Mutating a nanobody against a plant ubiquitin-like domain-containing protein

The target was a ubiquitin-like domain-containing protein from Magnoliopsida.

Target sequence: MAMFIRVKRSKTTYFIQCEPTEKILEIKQKLYSLIDEPVENQRLILLATGDILDDLKTLAEQKVENDAIVALTLRKGNNEFEDINIEKPEDHRNSSEVDAD

Starting nanobody, numbered sequentially along the chain: EVQLVESGGGLVQPGGSLRLSCAASGFTFSESLMSWVRQAPGKGLEWVAVITQDGSYKDYVDSVKGRFTISRDNAKKSLYLQMNSLRAEDTAVYYCARVEGAISLNGGKGSFVRGQGTLVTVSS

Predicted structure:
């Protein structure tokens, strides 16, 4: 019933205690208390799929499972979000599928 | 009512070991992210370690990595901290903590409920 997710940005990991029935908006409200960034400036991305998580859907509806890794990106001054920046050197390990042709 | 009761502190020589225990009650222990925090004399609280609900992931402040191990026994509603290779700078009151919602591992930020603490003194 209770779960956690790991929200990552740069070198920082936020451990978020939550439930599968919580909406992403509720996760962002917990993050606001830690990072002082309003929810509208936060974007959460499920790393395993690259999917941008919808504020109005629950963790369960979006298949965010226990111990999931979620990237946090912040809104920049031009109303766009920053690119994912996580200190995980192995995530981009080349599989060669694109470079083959 | 949430209760966290720490034990196992004491006086130990540098290089020695201690095992801290925390008995939890008044909440569903197995559903809580748990942590150890400490407060050295005259200092603020310092995050030491965190462990996830099922124990699958653990993390530590850099100064104790390789020396301390956090663990839990959900059937016994107990949290543990095995402290090896103790140093004088580990002298502190150690608190068992239930994380309230979220915690930052690198910033020392978070909301938690803690017990009364157990004193660890490493005499050099």
């Amino acid at each position: 019933m209770a779960m956690f997710i790991r929200v990552k940005r740069s070198k920082t990991t936020y451990f978020i205690q939550c439930e599968p029935t919580e909406k992403i908006l509720e996760i962002k409200q917990k993050l606001y208390s830690l990072i002082d960034e309003p929810v509208e400036n936060q974007r959460l991305i499920l790393l395993a799929t690259g999917d941008i998580l919808d504020d109005l859907k629950t963790l369960a509806e979006q298949k965010v499972e226990n111990d999931a890794i979620v990237a946090l990106t912040l809104r920049k001054g031009n109303n766009e979000f920053e690119d994912i920046n996580i200190e995980k050197p192995e995530d981009h390990r080349n599989s060669s599928e694109v470079d083959a042709d | 009512e949430v209760q966290l009761v720490e034990s196992g502190g004491g006086l130990v020589q540098p290089g020695g070991s201690l095992r801290l225990s925390c008995a939890a009650s008044g909440f569903t222990f197995s559903e809580s992210l748990m942590s150890w925090v400490r407060q050295a004399p005259g200092k603020g609280l310092e995050w030491v370690a965190v462990i996830t609900q099922d124990g699958s992931y653990k993390d530590y402040v850099d100064s104790v990595k390789g020396r301390f191990t956090i663990s839990r026994d959900n059937a016994k509603k107990s949290l543990y901290l095995q402290m090896n290779s103790l140093r004088a700078e580990d002298t502190a009151v150690y608190y068992c903590a239930r994380v309230e919602g979220a915690i930052s591992l690198n910033g020392g930020k978070g909301s938690f409920v803690r017990g009364q603490g157990t004193l660890v003194t490493v005499s050099s």

All structures and binding changes described here were computed, and none was measured in the lab.

1. N106E, in the binder's CDR3, made no real difference to predicted binding. N106 had only grazed target K11, whereas the glutamate lay against target T12. The new contact brought no evident benefit, and the starting design remained the running best.

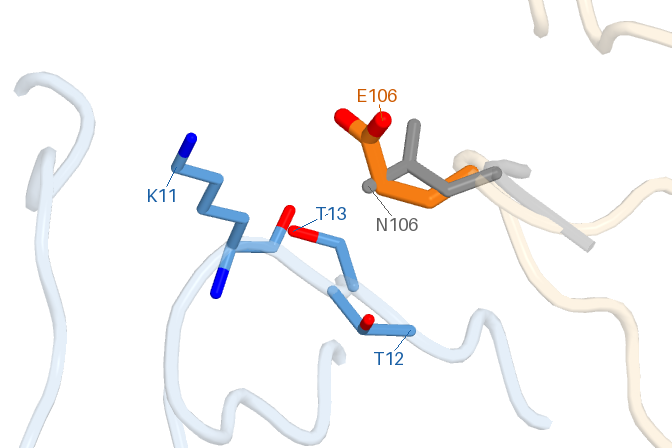
N106E near target K11, T12 and T13, with the old side chain in gray, the new one in orange and target residues in blue. Throughout, dashed lines are the polar contacts of just the one model drawn; the discussion ignores those that don't recur across predictions.

2. Modeling suggested that, with V99N in CDR3, the binder lost affinity for the target. V99 had made only marginal contact with target Q17, and the mutant could not be placed reliably, so the contacts did not explain the loss. The valine may have supported the loop in a way that polar asparagine could not.

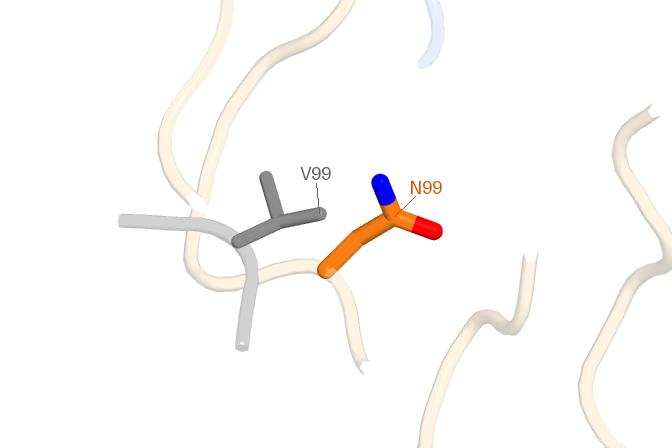
V99N, with no target residue near enough to be drawn.

3. Introduced into the running best, S104Y produced a predicted loss in binding. The small CDR3 serine had rested against target Y14, while the tyrosine mutant had no dependable pose. An aromatic neighbor on the target was evidently no guarantee that another ring would suit the site.

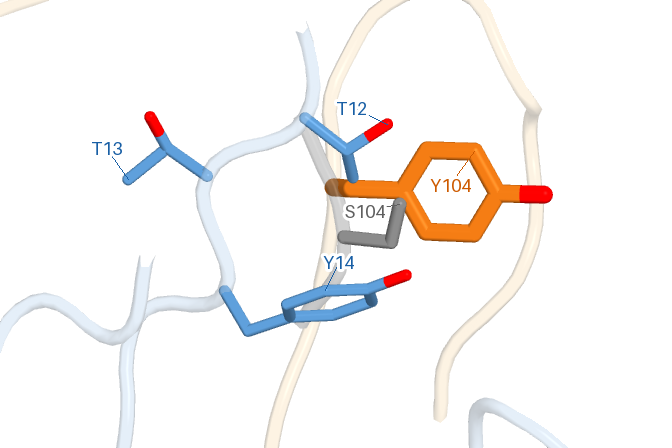
S104Y laid onto the earlier design's pose, beside target T12, T13 and Y14.

4. Carrying S104N instead, the binder was expected to bind the target less readily. The serine's contact with target Y14 again gave way to an uncertain pose. Asparagine is polar like serine but larger, so the two mutants together suggested that small size mattered here.

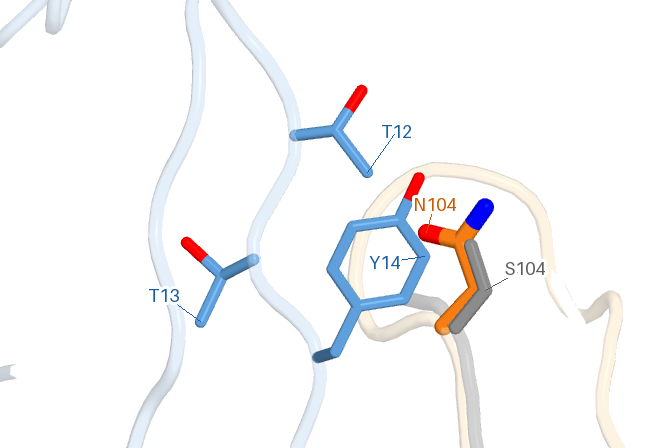
S104N beside target T12, T13 and Y14.

5. L105V left computed binding about the same and was not kept. The CDR3 leucine had brushed target T13 and F15, and the shorter valine brushed only T13. With so little contact to begin with, there was probably little to lose.

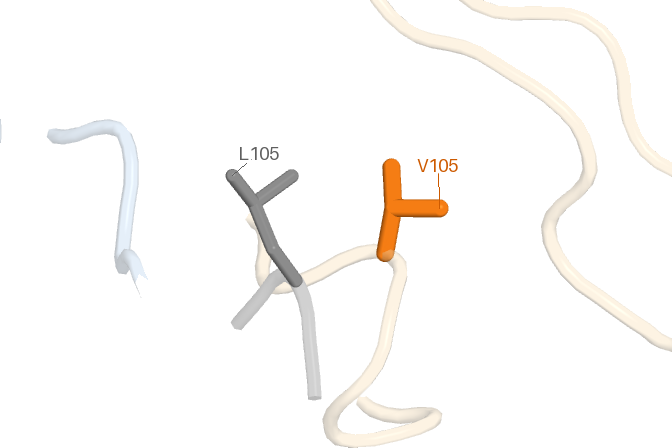
L105V with the old binder laid onto the new pose and no target residue near enough to be drawn.

6. With L33R in CDR1, modeling pointed to a large loss of affinity. L33 had packed against target F15 and Q17, and its backbone had hydrogen-bonded to Q17. No reliable complex emerged for the mutant, plausibly because a long, charged side chain was a poor substitute for leucine against the nonpolar F15 ring.

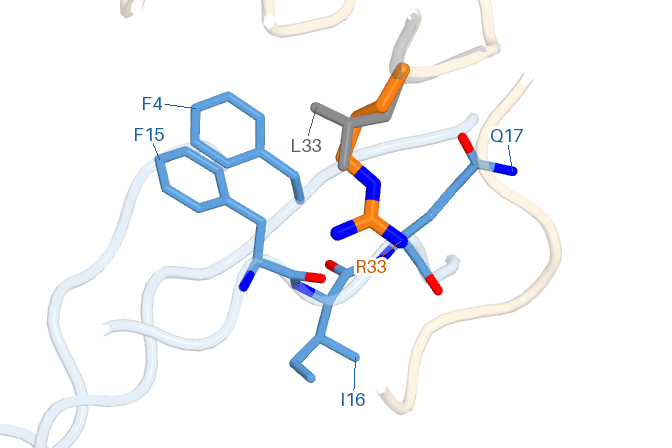
L33R laid onto the earlier design's pose, among target F4, F15, I16 and Q17.

7. Placed in CDR2 of the running best, T52M produced no net change in predicted binding. Methionine kept the threonine's contact with target F4 and also reached target D67, with a shift in the pose. The longer side chain was tolerated without being useful, and T52 stayed.

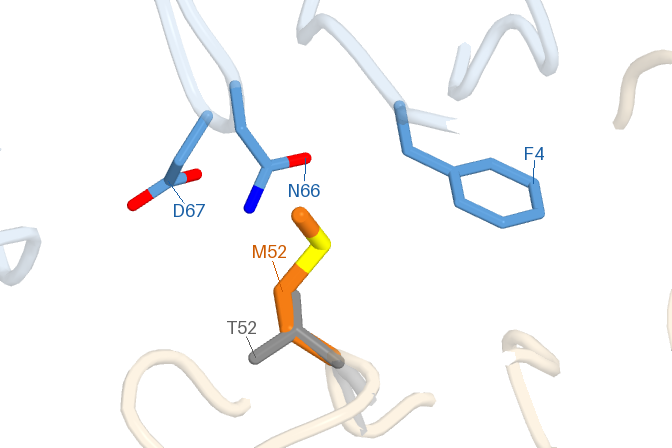
T52M near target F4, N66 and D67, with the old binder laid onto the new pose.

8. Bearing S32Y in CDR1, the binder was predicted to bind the target far more readily. The serine had scarcely reached target Q17, whereas the tyrosine packed against it. Q17 also gained hydrogen bonds from the binder's E31 backbone and from its Q53, and binder L33 picked up contact with target F4. The ring may therefore have helped by settling the neighboring residues onto the target as well as through its own contact. This mutant became the running best.

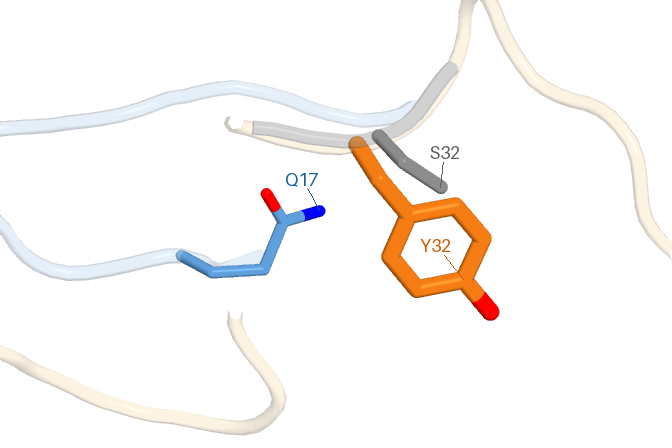
S32Y beside target Q17, with the old binder laid onto the new pose.

9. G101W made predicted binding weaker than that of the S32Y design. The CDR3 glycine had formed a backbone-to-backbone hydrogen bond with target Q17. Tryptophan kept that bond and added packing against K30 and S33 in the target's helix, so the contacts alone did not explain the loss. The loop may have needed glycine's small size or its backbone freedom.

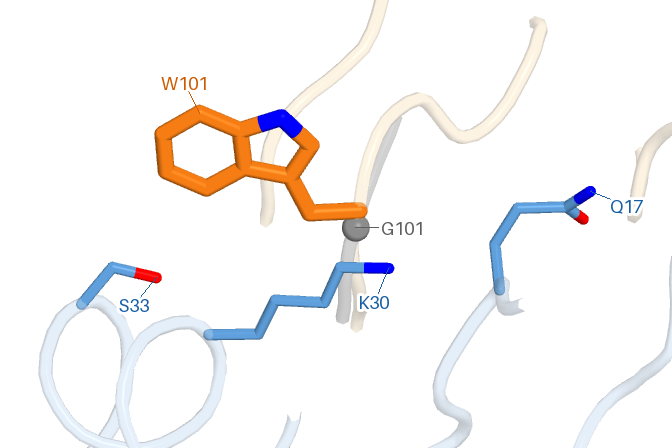
G101W with target Q17, K30 and S33.

10. Modeling indicated that S104Y, now tried alongside Y32, cost the binder affinity. This time the mutant could be placed, and the tyrosine lay against target T12 as well as Y14, the serine's partner. Broader contact did not help, which again fitted a preference for a small residue at this position.

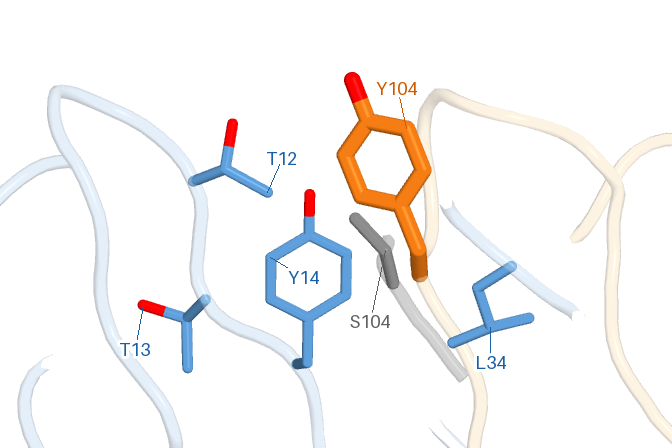
S104Y with target T12, T13, Y14 and L34.

11. Introduced into the running best, A102D produced a large loss in computed binding. The methyl group of this CDR3 alanine had nestled against I16 in a target strand and L34 in the helix. The mutant had no trustworthy pose. A likely reason was the cost of stripping water from a carboxylate to set it against hydrophobic side chains.

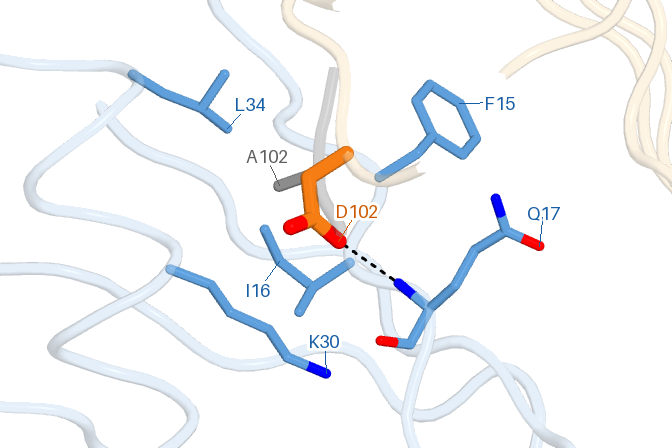
A102D among target F15, I16, Q17, K30 and L34.

12. With A102S, the binder was expected to bind less readily. Serine kept the contact with target I16 and hydrogen-bonded to the backbone of target Q17, but no longer packed against L34. The pose shifted: binder Y57 gained a hydrogen bond to target K8, and the binder's G101 backbone gained one to Q17. Meanwhile, binder E31 and L33 lost their backbone hydrogen bonds to Q17, and L33 lost its packing there. The new bonds apparently did not repay the disturbance to CDR1, and both mutations at 102 argued for a nonpolar side chain.

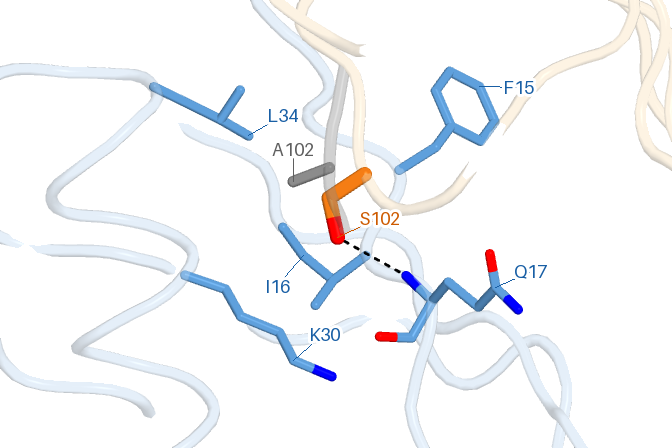
A102S among target F15, I16, Q17, K30 and L34.

13. I103M in CDR3 made predicted binding stronger. Isoleucine and methionine both packed against target F15 and formed a backbone-to-backbone hydrogen bond with it, so no new partner accounted for the gain. The flexible, unbranched methionine may have fitted the ring more comfortably. The running best now carried S32Y and I103M.

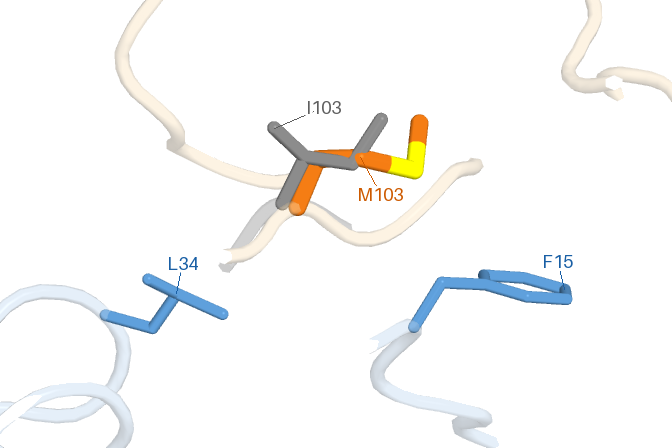
I103M with target F15 and L34.

14. Modeling suggested that, upon Y32N, the binder lost affinity. In the running best, Y32 now touched target Q17 only lightly, as did the asparagine. However, the mutant lost the hydrogen bonds to Q17 from the binder's E31 backbone and Q53, the same ones that had arrived with S32Y. This supported an indirect role for the tyrosine, which was retained.

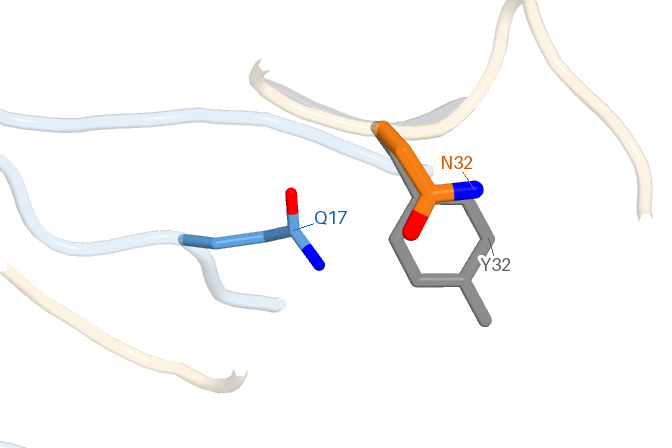
Y32N beside target Q17.

15. Placed in CDR3 of the running best, K109Y produced a predicted loss in binding. In that design, the lysine had lain against target L34 and formed a salt bridge with target D36. Tyrosine lost the salt bridge and only skimmed L34. Lysine probably suited the site because it offered a hydrocarbon stem to the leucine and a positive tip to the aspartate.

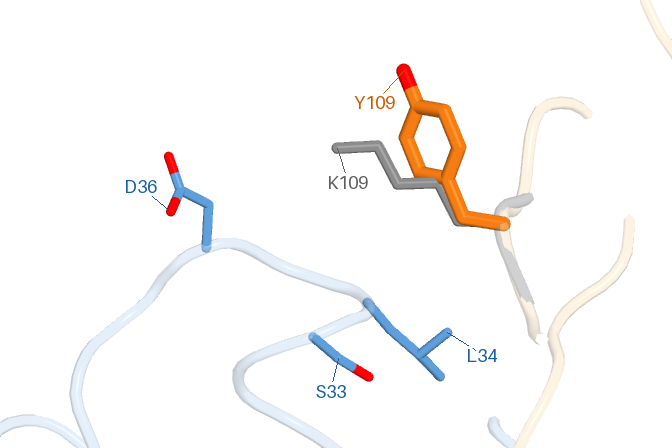
K109Y with target S33, L34 and D36.

16. Carrying Y57F in CDR2, the binder was predicted to bind about as before. Y57 had hydrogen-bonded to target R6 and packed against R6, F15 and R93. Phenylalanine kept only the packing with R6 and F15, which suggested that the ring mattered more than the hydroxyl. With no gain, the mutation was not kept.

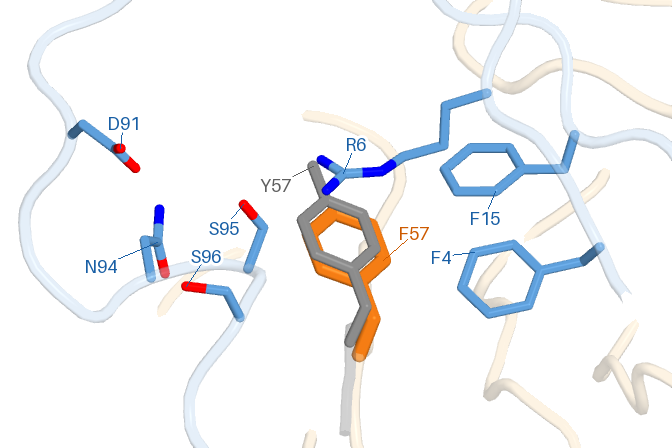
Y57F with nearby target residues, including F4, R6 and F15.

The best design overall carried S32Y and I103M. Its interface was modeled with confidence, and its predicted binding was far better than that of the starting nanobody.

Final sequence: EVQLVESGGGLVQPGGSLRLSCAASGFTFSEYLMSWVRQAPGKGLEWVAVITQDGSYKDYVDSVKGRFTISRDNAKKSLYLQMNSLRAEDTAVYYCARVEGAMSLNGGKGSFVRGQGTLVTVSS

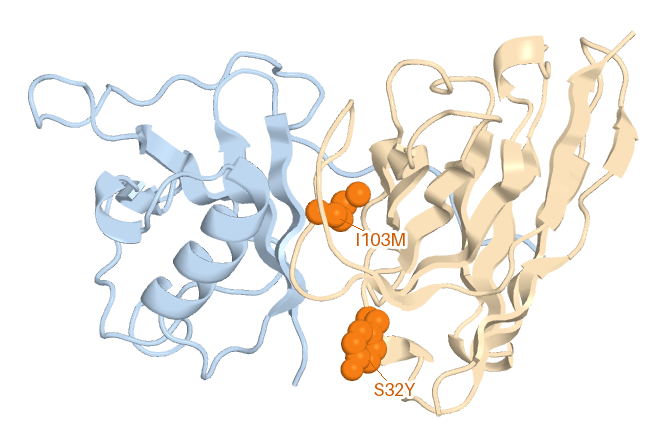
The whole final complex, with the target in pale blue, the binder in pale orange and its Y32 and M103 side chains as orange spheres.

Taken together, the predictions favored a binder that gripped the target strand from Y14 to Q17. In CDR3, binder G101 and M103 paired with the backbone of target Q17 and F15, and methionine was preferred to isoleucine against the F15 ring. Binder L33, V50 and Y57 gave that ring further nonpolar contact, with phenylalanine serving about as well at 57, while L33, T52 and Q53 covered target F4. Tyrosine was favored at binder position 32, apparently because it supported the hydrogen bonds from E31 and Q53 to target Q17.

Elsewhere on the binder, the predictions favored valine at 99, glycine at 101, nonpolar alanine at 102 against target I16 and L34, small serine at 104 beside target Y14, and positively charged lysine at 109 near target D36. They disfavored charge at 33 and 102 most strongly, and also a polar residue at 99 or 102, extra bulk at 101 or 104, and loss of the lysine at 109. The mutations tried at 52, 105 and 106 made little predicted difference, and added contact alone was a poor guide to what this target preferred.